An arginine on one helix of this target, a thioredoxin family protein from Bacillaceae, reached into the starting antibody Fv and met both its heavy chain (HC) and its light chain (LC). All structures and binding effects described here were computed, and none was measured.

Target sequence: MIIKVLGDDMRQCHHLEENINAAVEQAGVAAVVERLNEEEDILKYEVKSTPAVVIDDQVVSSGKLLTVKELKDLF

Starting Fv: VH: EVQLVESGGGLVQPGGSLRLSCAASGYSIRITLTHWVRQAPGKGLEWVARVANGDDGESYNQKFKGRFTLSVDNSKNTAYLQMNSLRAEDTAVYYCARDSFDWWGQGTLVTVSS VL: DIQMTQSPSSLSASVGDRVTITCRSSQSIYDEDGYAYLHWYQQKPGKAPKLLIYTASKLDSGVPSRFSGSGSGTDFTLTISSLQPEDFATYFCSQDLTTPPTFGQGTKVEIK

Backbone model:
């Protein structure tokens, strides 16, 4: 499973990455977590707003700081 | 390089109007949140409003009760603050800021005086 | 609205001093995952605020390690372990858990 965090805001993206890492650990799934912070790369996913979460090339959230529980429900 | 530049400040009489601009570079305002925050001379910071593109992304401090409105021009990568019915207490430096306040502009001074 | 109250309003200190500034929120500013929506900014005269610390304790990129933040419940602290000449400024805490985001009144750190 490949999870991408899209955004350039350090605080929001760091918060999301921490929650994703916690959710991955708690769910016991194998995942690679990546950050995409370049505008060109972000815009290819056609997100409405950042921060955004992409799981296996599918945008699952935009403009929201997902909780650990919400992330686990997306796995 | 991320940069925000405010403009449009100046001297205006009570009851007047002024439009402030926040020109962004190094990122797209189309997918971000833009705030306006003001600081009266010698005072603290007061949040005014924020805007995002798309559905109902506008939120205002109720203190300004319909006197201020926000807009965005994506083609110019610029956000606007329209201020109407200005009062002496609206005298402040007006800053724009991105997203979680990670980047701020230099500010533009608005003086409301007879 | 969540009120943010800072103490002291001003202080005088010498280079090398340990400086402590406190911020109290009128209610909890934590989310369900324990994330504290408490942030610290530095503002020099005629300049915009600059983010120092986010989430109560995390340093923003490029911020010197002499800055640290801590807190629990509604009480938060910014500490400068050894004050430097460039640290004479006004410091603000903020919360953005709820709308409107709100700021403390500021603490001015002056040279003694």
């Amino acid at each position: 499973m490949i999870i991408k965090v899209l955004g350039d805001d350090m605080r929001q993206c760091h918060h999301l990455e921490e929650n994703i890492n916690a959710a991955v650990e708690q769910a016991g799934v194998a995942a690679v977590v990546e950050r995409l912070n370049e505008e060109e790369d972000i815009l290819k996913y056609e997100v409405k707003s950042t921060p955004a979460v992409v799981i296996d090339d599918q945008v699952v959230s935009s403009g929201k700081l997902l909780t650990v529980k919400e992330l686990k429900d997306l796995f | 390089e991320v940069q925000l530049v405010e403009s449009g400040g100046g001297l205006v009489q009570p009851g007047g109007s002024l439009r402030l601009s926040c020109a962004a570079s190094g990122y797209s305002i189309r997918i971000t949140l833009t705030h306006w925050v003001r600081q009266a001379p010698g005072k603290g910071l007061e949040w005014v409003a924020r805007v995002a593109n798309g559905d109902d992304g506008e939120s205002y401090n109720q203190k300004f009760k319909g006197r201020f409105t926000l807009s965005v021009d994506n083609s110019k990568n610029t956000a606007y603050l329209q201020m109407n019915s200005l009062r002496a207490e609206d005298t402040a430096v007006y800053y724009c800021a991105r997203d979680s306040f990670d980047w701020w502009g230099q500010g533009t001074l608005v003086t409301v005086s007879s | 609205d969540i009120q943010m109250t800072q103490s002291p309003s001003s202080l005088s200190a010498s280079v090398g001093d340990r400086v402590t500034i406190t911020c109290r929120s009128s209610q909890s500013i934590y989310d369900e995952d324990g994330y504290a929506y408490l942030h610290w900014y530095q503002q020099k005269p005629g300049k915009a605020p600059k983010l120092l610390i986010y989430t109560a304790s995390k340093l923003d990129s490029g911020v010197p390690s002499r800055f640290s933040g801590s807190g629990s419940g509604t009480d938060f602290t910014l500490t400068i372990s050894s004050l430097q000449p460039e640290d004479f400024a006004t410091y603000f805490c903020s919360q953005d858990l709820t709308t409107p985001p709100t700021f403390g009144q500021g603490t001015k750190v002056e040279i003694k």

Numbering runs sequentially along each chain. Antibody residues carry HC or LC, and unmarked residues belong to the target.

The arginine, Arg11, formed a salt bridge with LC Asp96 and hydrogen bonds with LC His39 and HC Ser100. Nearby, CDR-H3 faced the acidic loop bearing Asp8 and Asp9, CDR-H1 met the backbone of Thr50, and the LC lay along His14, His15 and Glu18. Each variant was made from the best design so far, the template, and compared with it.

## LC positions 33 and 54

Mutating LC aspartate 33 to methionine and LC tyrosine 54 to serine left a much weaker predicted binder. In CDR-L1, LC Asp33 had rested against Thr67 and Val68 and hydrogen-bonded to the Val68 backbone. The framework residue LC Tyr54 had covered Arg11 and His14, bonding to the latter. The variant could not be placed reliably on the target. Losing either the carboxylate or the ring might have been responsible, and the pair was discarded.

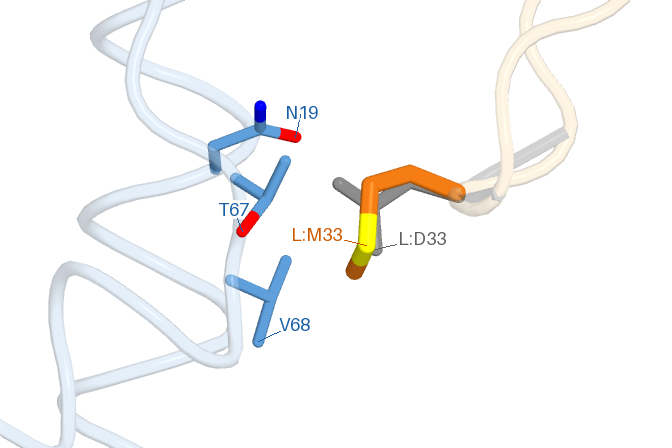
LC aspartate 33 to methionine, overlaid on the template's pose near Asn19, Thr67 and Val68, with the old side chain gray, the new one orange and target residues blue. The close-ups each come from a single predicted structure, whose polar contacts are dashed; the text counts only contacts that most of the models share.

## Methionine at HC 100

With HC serine 100 changed to methionine, modelled binding was essentially untouched. Methionine kept this CDR-H3 position against Arg11 and Gln12 but gave up the hydrogen bonds to Asp9 and Arg11. The bond from LC His39 to Arg11 also went, while CDR-H1 gained contacts with Glu39 and Leu43, perhaps in compensation. The template kept serine.

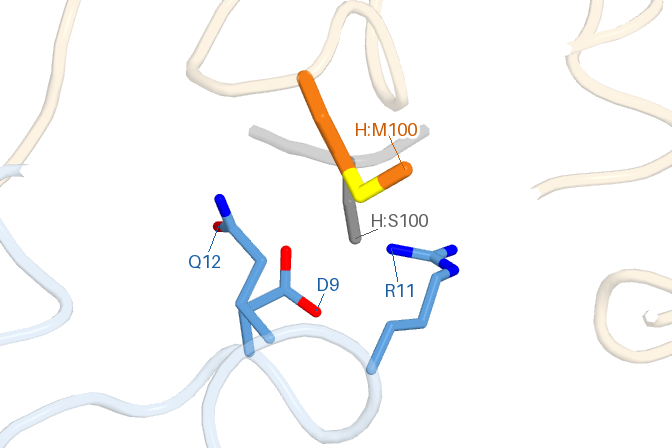
HC serine 100 to methionine, with Asp9, Arg11 and Gln12.

## HC positions 31 and 55

When HC isoleucine 31 became phenylalanine and HC aspartate 55 became tyrosine, the Fv was predicted to bind about equally well. Like isoleucine, the phenyl ring lay against Ile42, Leu43 and Thr50, and the main-chain pairing with Thr50 survived. In CDR-H2, where the aspartate had lacked a steady partner, tyrosine bonded to the Ser62 backbone. Some CDR-H3 packing on Asp8 and Gln12 was lost, and neither mutation was kept.

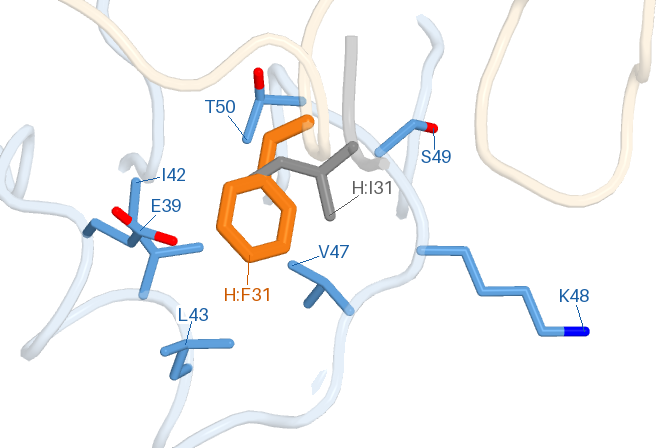
HC isoleucine 31 to phenylalanine, with target residues including Ile42, Leu43 and Thr50.

## LC position 58

In the LC lysine 58 to tyrosine variant, computed recognition of the target was better. This CDR-L2 residue traded a salt bridge with Glu18 for packing against His14. An exposed ion pair often gains little over solvation by water, so a ring laid against histidine may have been worth more. In addition, LC Asp31 and LC Asp33 acquired hydrogen bonds to His15 and Asn19, respectively, although HC Ser100 lost its bond to Arg11. This variant became the template.

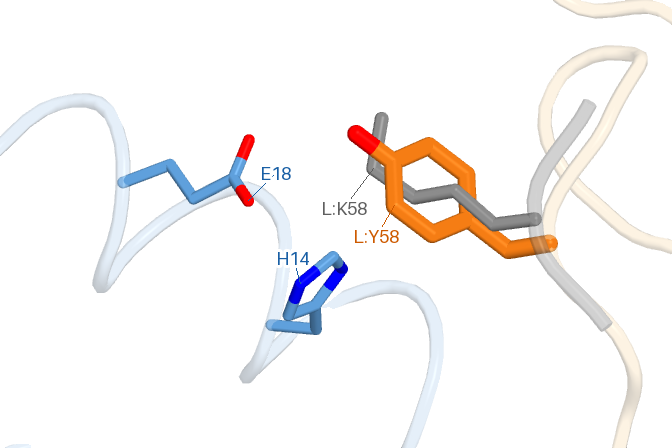
LC lysine 58 to tyrosine, with His14 and Glu18.

## Leucine at HC 98

In the calculations, HC arginine 98 to leucine appeared to compromise binding severely. The arginine, in CDR-H3, had held Asp8 by a salt bridge and a hydrogen bond to its backbone. Leucine, short and uncharged, made no lasting contact with the target, which suggested that the acidic loop needed a positive partner. Arginine stayed.

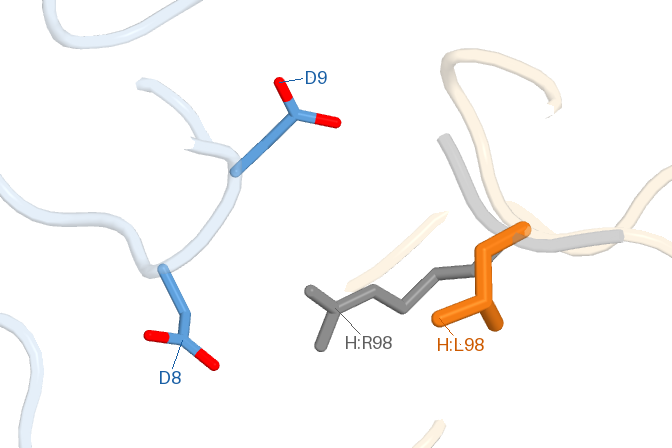
HC arginine 98 to leucine, with Asp8 and Asp9.

## HC position 99 and LC position 32

HC aspartate 99 to leucine, together with LC glutamate 32 to tyrosine, made for a far weaker binder in the model. HC Asp99 had sat against the like-charged Asp9, and LC Glu32 against Thr67. Removing a repulsion might seem helpful, yet no dependable bound structure emerged. The earlier contacts did not explain this, and neither mutation could be singled out. Both were dropped.

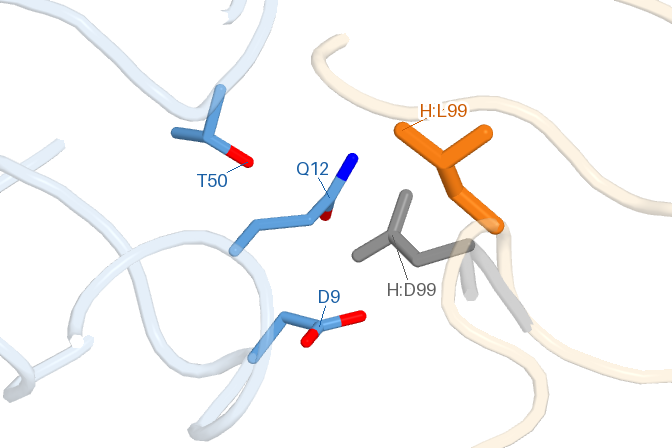
HC aspartate 99 to leucine, overlaid on the template's pose near Asp9, Gln12 and Thr50.

## Methionine at HC 98

With HC arginine 98 changed to methionine, predicted binding was badly compromised. Although longer and more flexible than leucine, methionine likewise lost Asp8 and found no other steady partner. Both results pointed to the charged, hydrogen-bonding guanidinium group as the useful part of the arginine, which was retained.

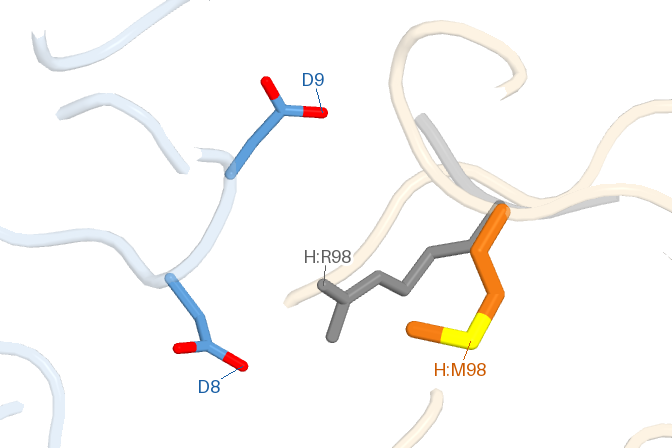
HC arginine 98 to methionine, with Asp8 and Asp9.

## HC position 30

When HC arginine 30 became tryptophan, the Fv was expected to bind about as well as before. The arginine, in CDR-H1, had only grazed Leu43, Val47 and Lys48, and tryptophan merely brushed Lys48. A large ring apparently offered little where it remained at the rim of the interface. The template was unchanged.

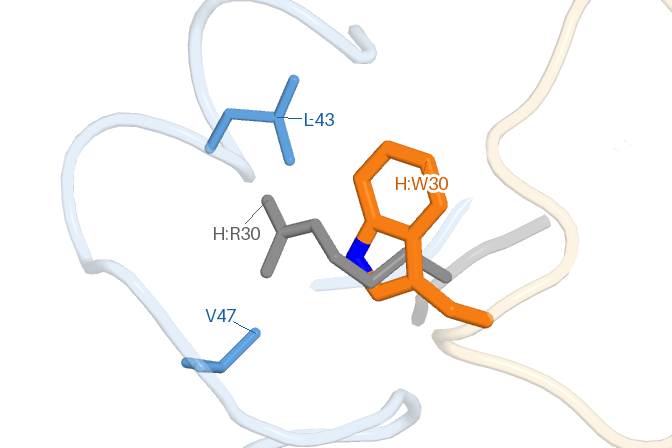
HC arginine 30 to tryptophan, with Leu43 and Val47.

## LC position 96

In the LC aspartate 96 to tryptophan variant, modelled recognition was much poorer. The indole, in CDR-L3, settled against Gln12 and Leu65, but the salt bridge to Arg11 was gone. Arg11 also lost its hydrogen bond with LC His39 and its packing with HC Ser100. New nonpolar contact seemingly could not repay the loss of a countercharge for an enclosed arginine, and aspartate was kept.

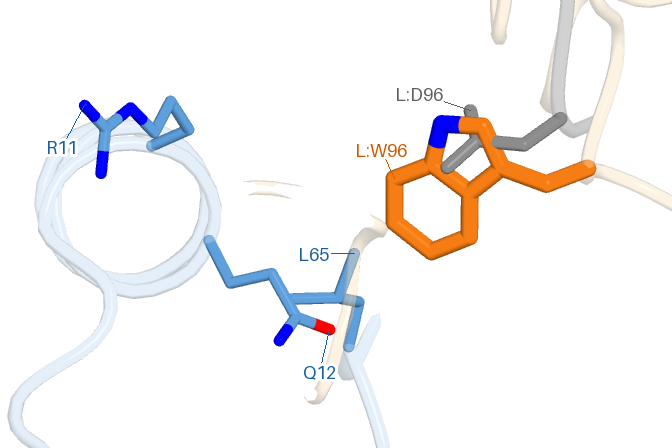
LC aspartate 96 to tryptophan, with Arg11, Gln12 and Leu65.

## HC positions 31 and 32

By computation, HC isoleucine 31 to leucine with HC threonine 32 to tyrosine appeared to boost binding. Leucine preserved the main-chain bonds to Thr50 while giving up isoleucine's packing on Leu43 and Lys48 through Thr50. Threonine had scarcely reached Thr50, whereas tyrosine lay against Asp8 and bonded to its backbone. HC Ser28 and HC Arg30 also gained hydrogen bonds, to Glu39 and the Val47 backbone respectively. A firmer hold on the acidic loop was a plausible cause, but the mutations were never separated. Both entered the template.

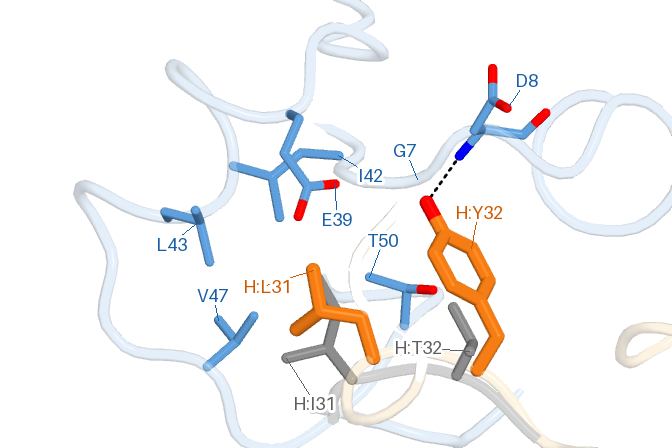
HC isoleucine 31 to leucine and HC threonine 32 to tyrosine, with target residues including Asp8, Leu43 and Thr50.

## LC positions 39 and 54

LC histidine 39 to tryptophan, combined with LC tyrosine 54 to leucine, left the Fv a much weaker predicted binder. Tryptophan, in CDR-L1, still touched Arg11 but lacked histidine's hydrogen bond to it. Leucine met Met10 and Arg11, as tyrosine had. The lost bond, crowding by the indole or removal of the tyrosine ring could each have contributed. The pair was set aside.

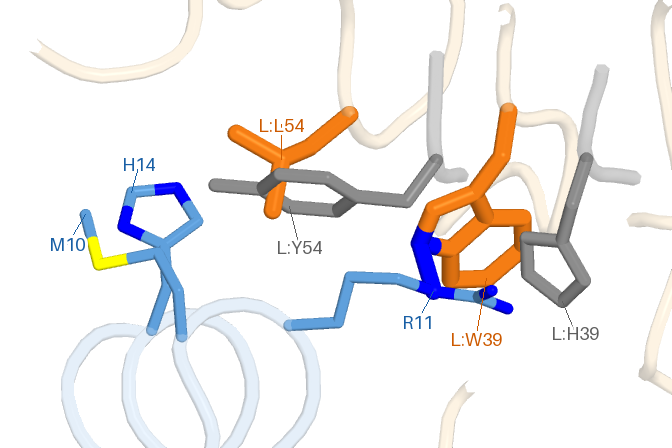
LC histidine 39 to tryptophan and LC tyrosine 54 to leucine, with Met10, Arg11 and His14.

## Isoleucine at LC 35

With LC tyrosine 35 changed to isoleucine, computed binding was largely unaffected. The tyrosine, in CDR-L1, had lain against His15 and Glu18 and hydrogen-bonded to the glutamate. Isoleucine touched only His15, so the tyrosine's contact with Glu18 had apparently added little. The mutation was not adopted.

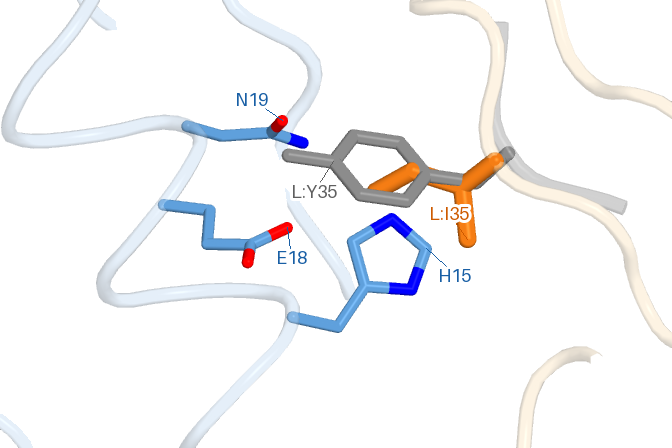
LC tyrosine 35 to isoleucine, with His15, Glu18 and Asn19.

## Leucine at HC 100

When HC serine 100 became leucine, the Fv was predicted to bind far worse. Leucine kept the packing on Arg11 and Gln12 and lost the hydrogen bonds to Asp9. Methionine had lost those bonds harmlessly in an earlier template, so the contacts alone did not account for the drop. A branched side chain may have been harder to accommodate. Serine remained.

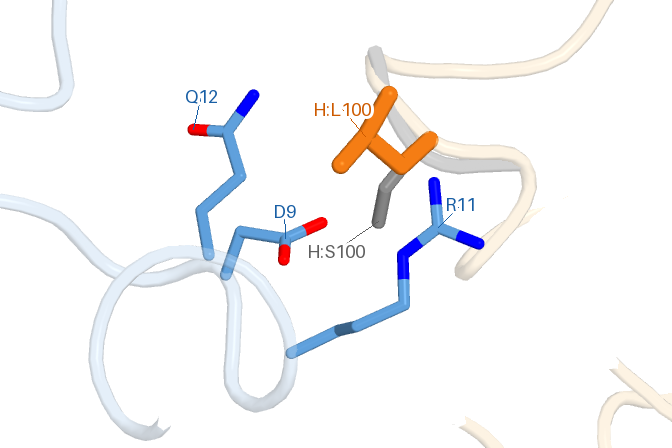
HC serine 100 to leucine, with Asp9, Arg11 and Gln12.

## Glutamate at HC 100

In the HC serine 100 to glutamate variant, predicted recognition was poorer. Glutamate gave up the bonds to Asp9 but packed against Met10, Arg11 and Gln12 and hydrogen-bonded to the latter two. These richer contacts may not have covered the cost of desolvating another carboxylate in an already acidic region. The template again kept serine.

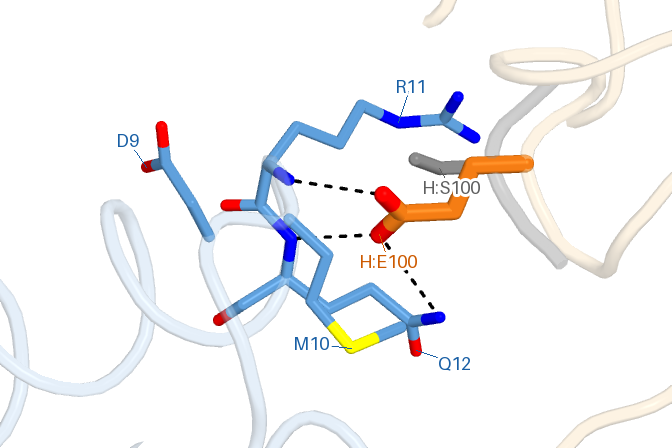
HC serine 100 to glutamate, with Asp9, Met10, Arg11 and Gln12.

## HC position 100 and LC position 35

In the model, HC serine 100 to glycine with LC tyrosine 35 to threonine appeared to be neutral. Glycine replaced the bonds to Asp9 with main-chain bonds to Arg11 and Gln12, perhaps because it allowed a closer approach. Threonine lost Glu18 and only skimmed His15. Both smaller residues were tolerated in combination, but neither was carried forward.

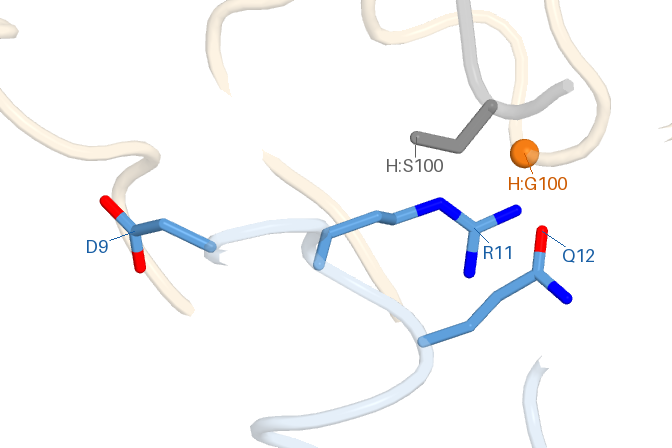
HC serine 100 to glycine, with Asp9, Arg11 and Gln12.

## Histidine at LC 35

LC tyrosine 35 to histidine yielded a stronger predicted binder. Histidine preserved the packing on His15 and Glu18 and the hydrogen bond to Glu18, and it added a bond to Asn19. LC Asp33 also came against Asn19, and LC Tyr54 against His14. The compact imidazole, able both to donate and to accept hydrogen bonds, probably matched this polar helix face more closely. The mutation was kept.

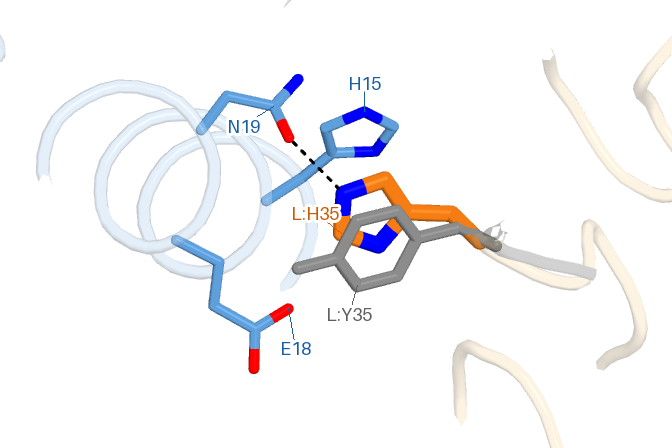
LC tyrosine 35 to histidine, with His15, Glu18 and Asn19.

## What the target favored

That last variant was the best overall, with a confidently modelled interface and predicted binding far better than at the start. It carried HC Leu31, HC Tyr32, LC His35 and LC Tyr58.

Final Fv: VH: EVQLVESGGGLVQPGGSLRLSCAASGYSIRLYLTHWVRQAPGKGLEWVARVANGDDGESYNQKFKGRFTLSVDNSKNTAYLQMNSLRAEDTAVYYCARDSFDWWGQGTLVTVSS VL: DIQMTQSPSSLSASVGDRVTITCRSSQSIYDEDGHAYLHWYQQKPGKAPKLLIYTASYLDSGVPSRFSGSGSGTDFTLTISSLQPEDFATYFCSQDLTTPPTFGQGTKVEIK

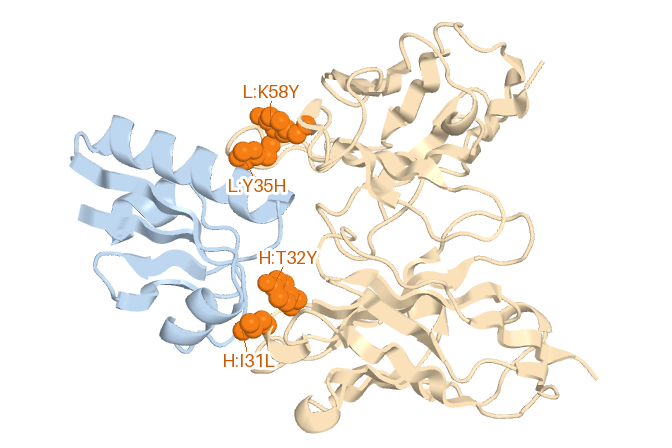
The final complex, with the target pale blue, the Fv pale orange and side chains that differ from the start shown as orange spheres.

The predictions favored complementary charges at the core: aspartate at LC 96 for Arg11, and arginine at HC 98 for Asp8. Along the helix, they favored polar rings, with tyrosine at LC 58 against His14 and Glu18, and histidine at LC 35 bridging Glu18 and Asn19. In CDR-H1, they favored leucine at HC 31, its main chain paired with Thr50, together with tyrosine at HC 32 against Asp8. Serine suited HC 100 and was never bettered.

The changes to avoid were hydrophobic replacements of either core charge, and leucine or glutamate at HC 100. LC Glu32, LC Asp33, LC His39, LC Tyr54 and HC Asp99 also seemed safest left alone, though each was altered only in a double mutation. Added bulk at HC 30, on the rim, brought no predicted gain.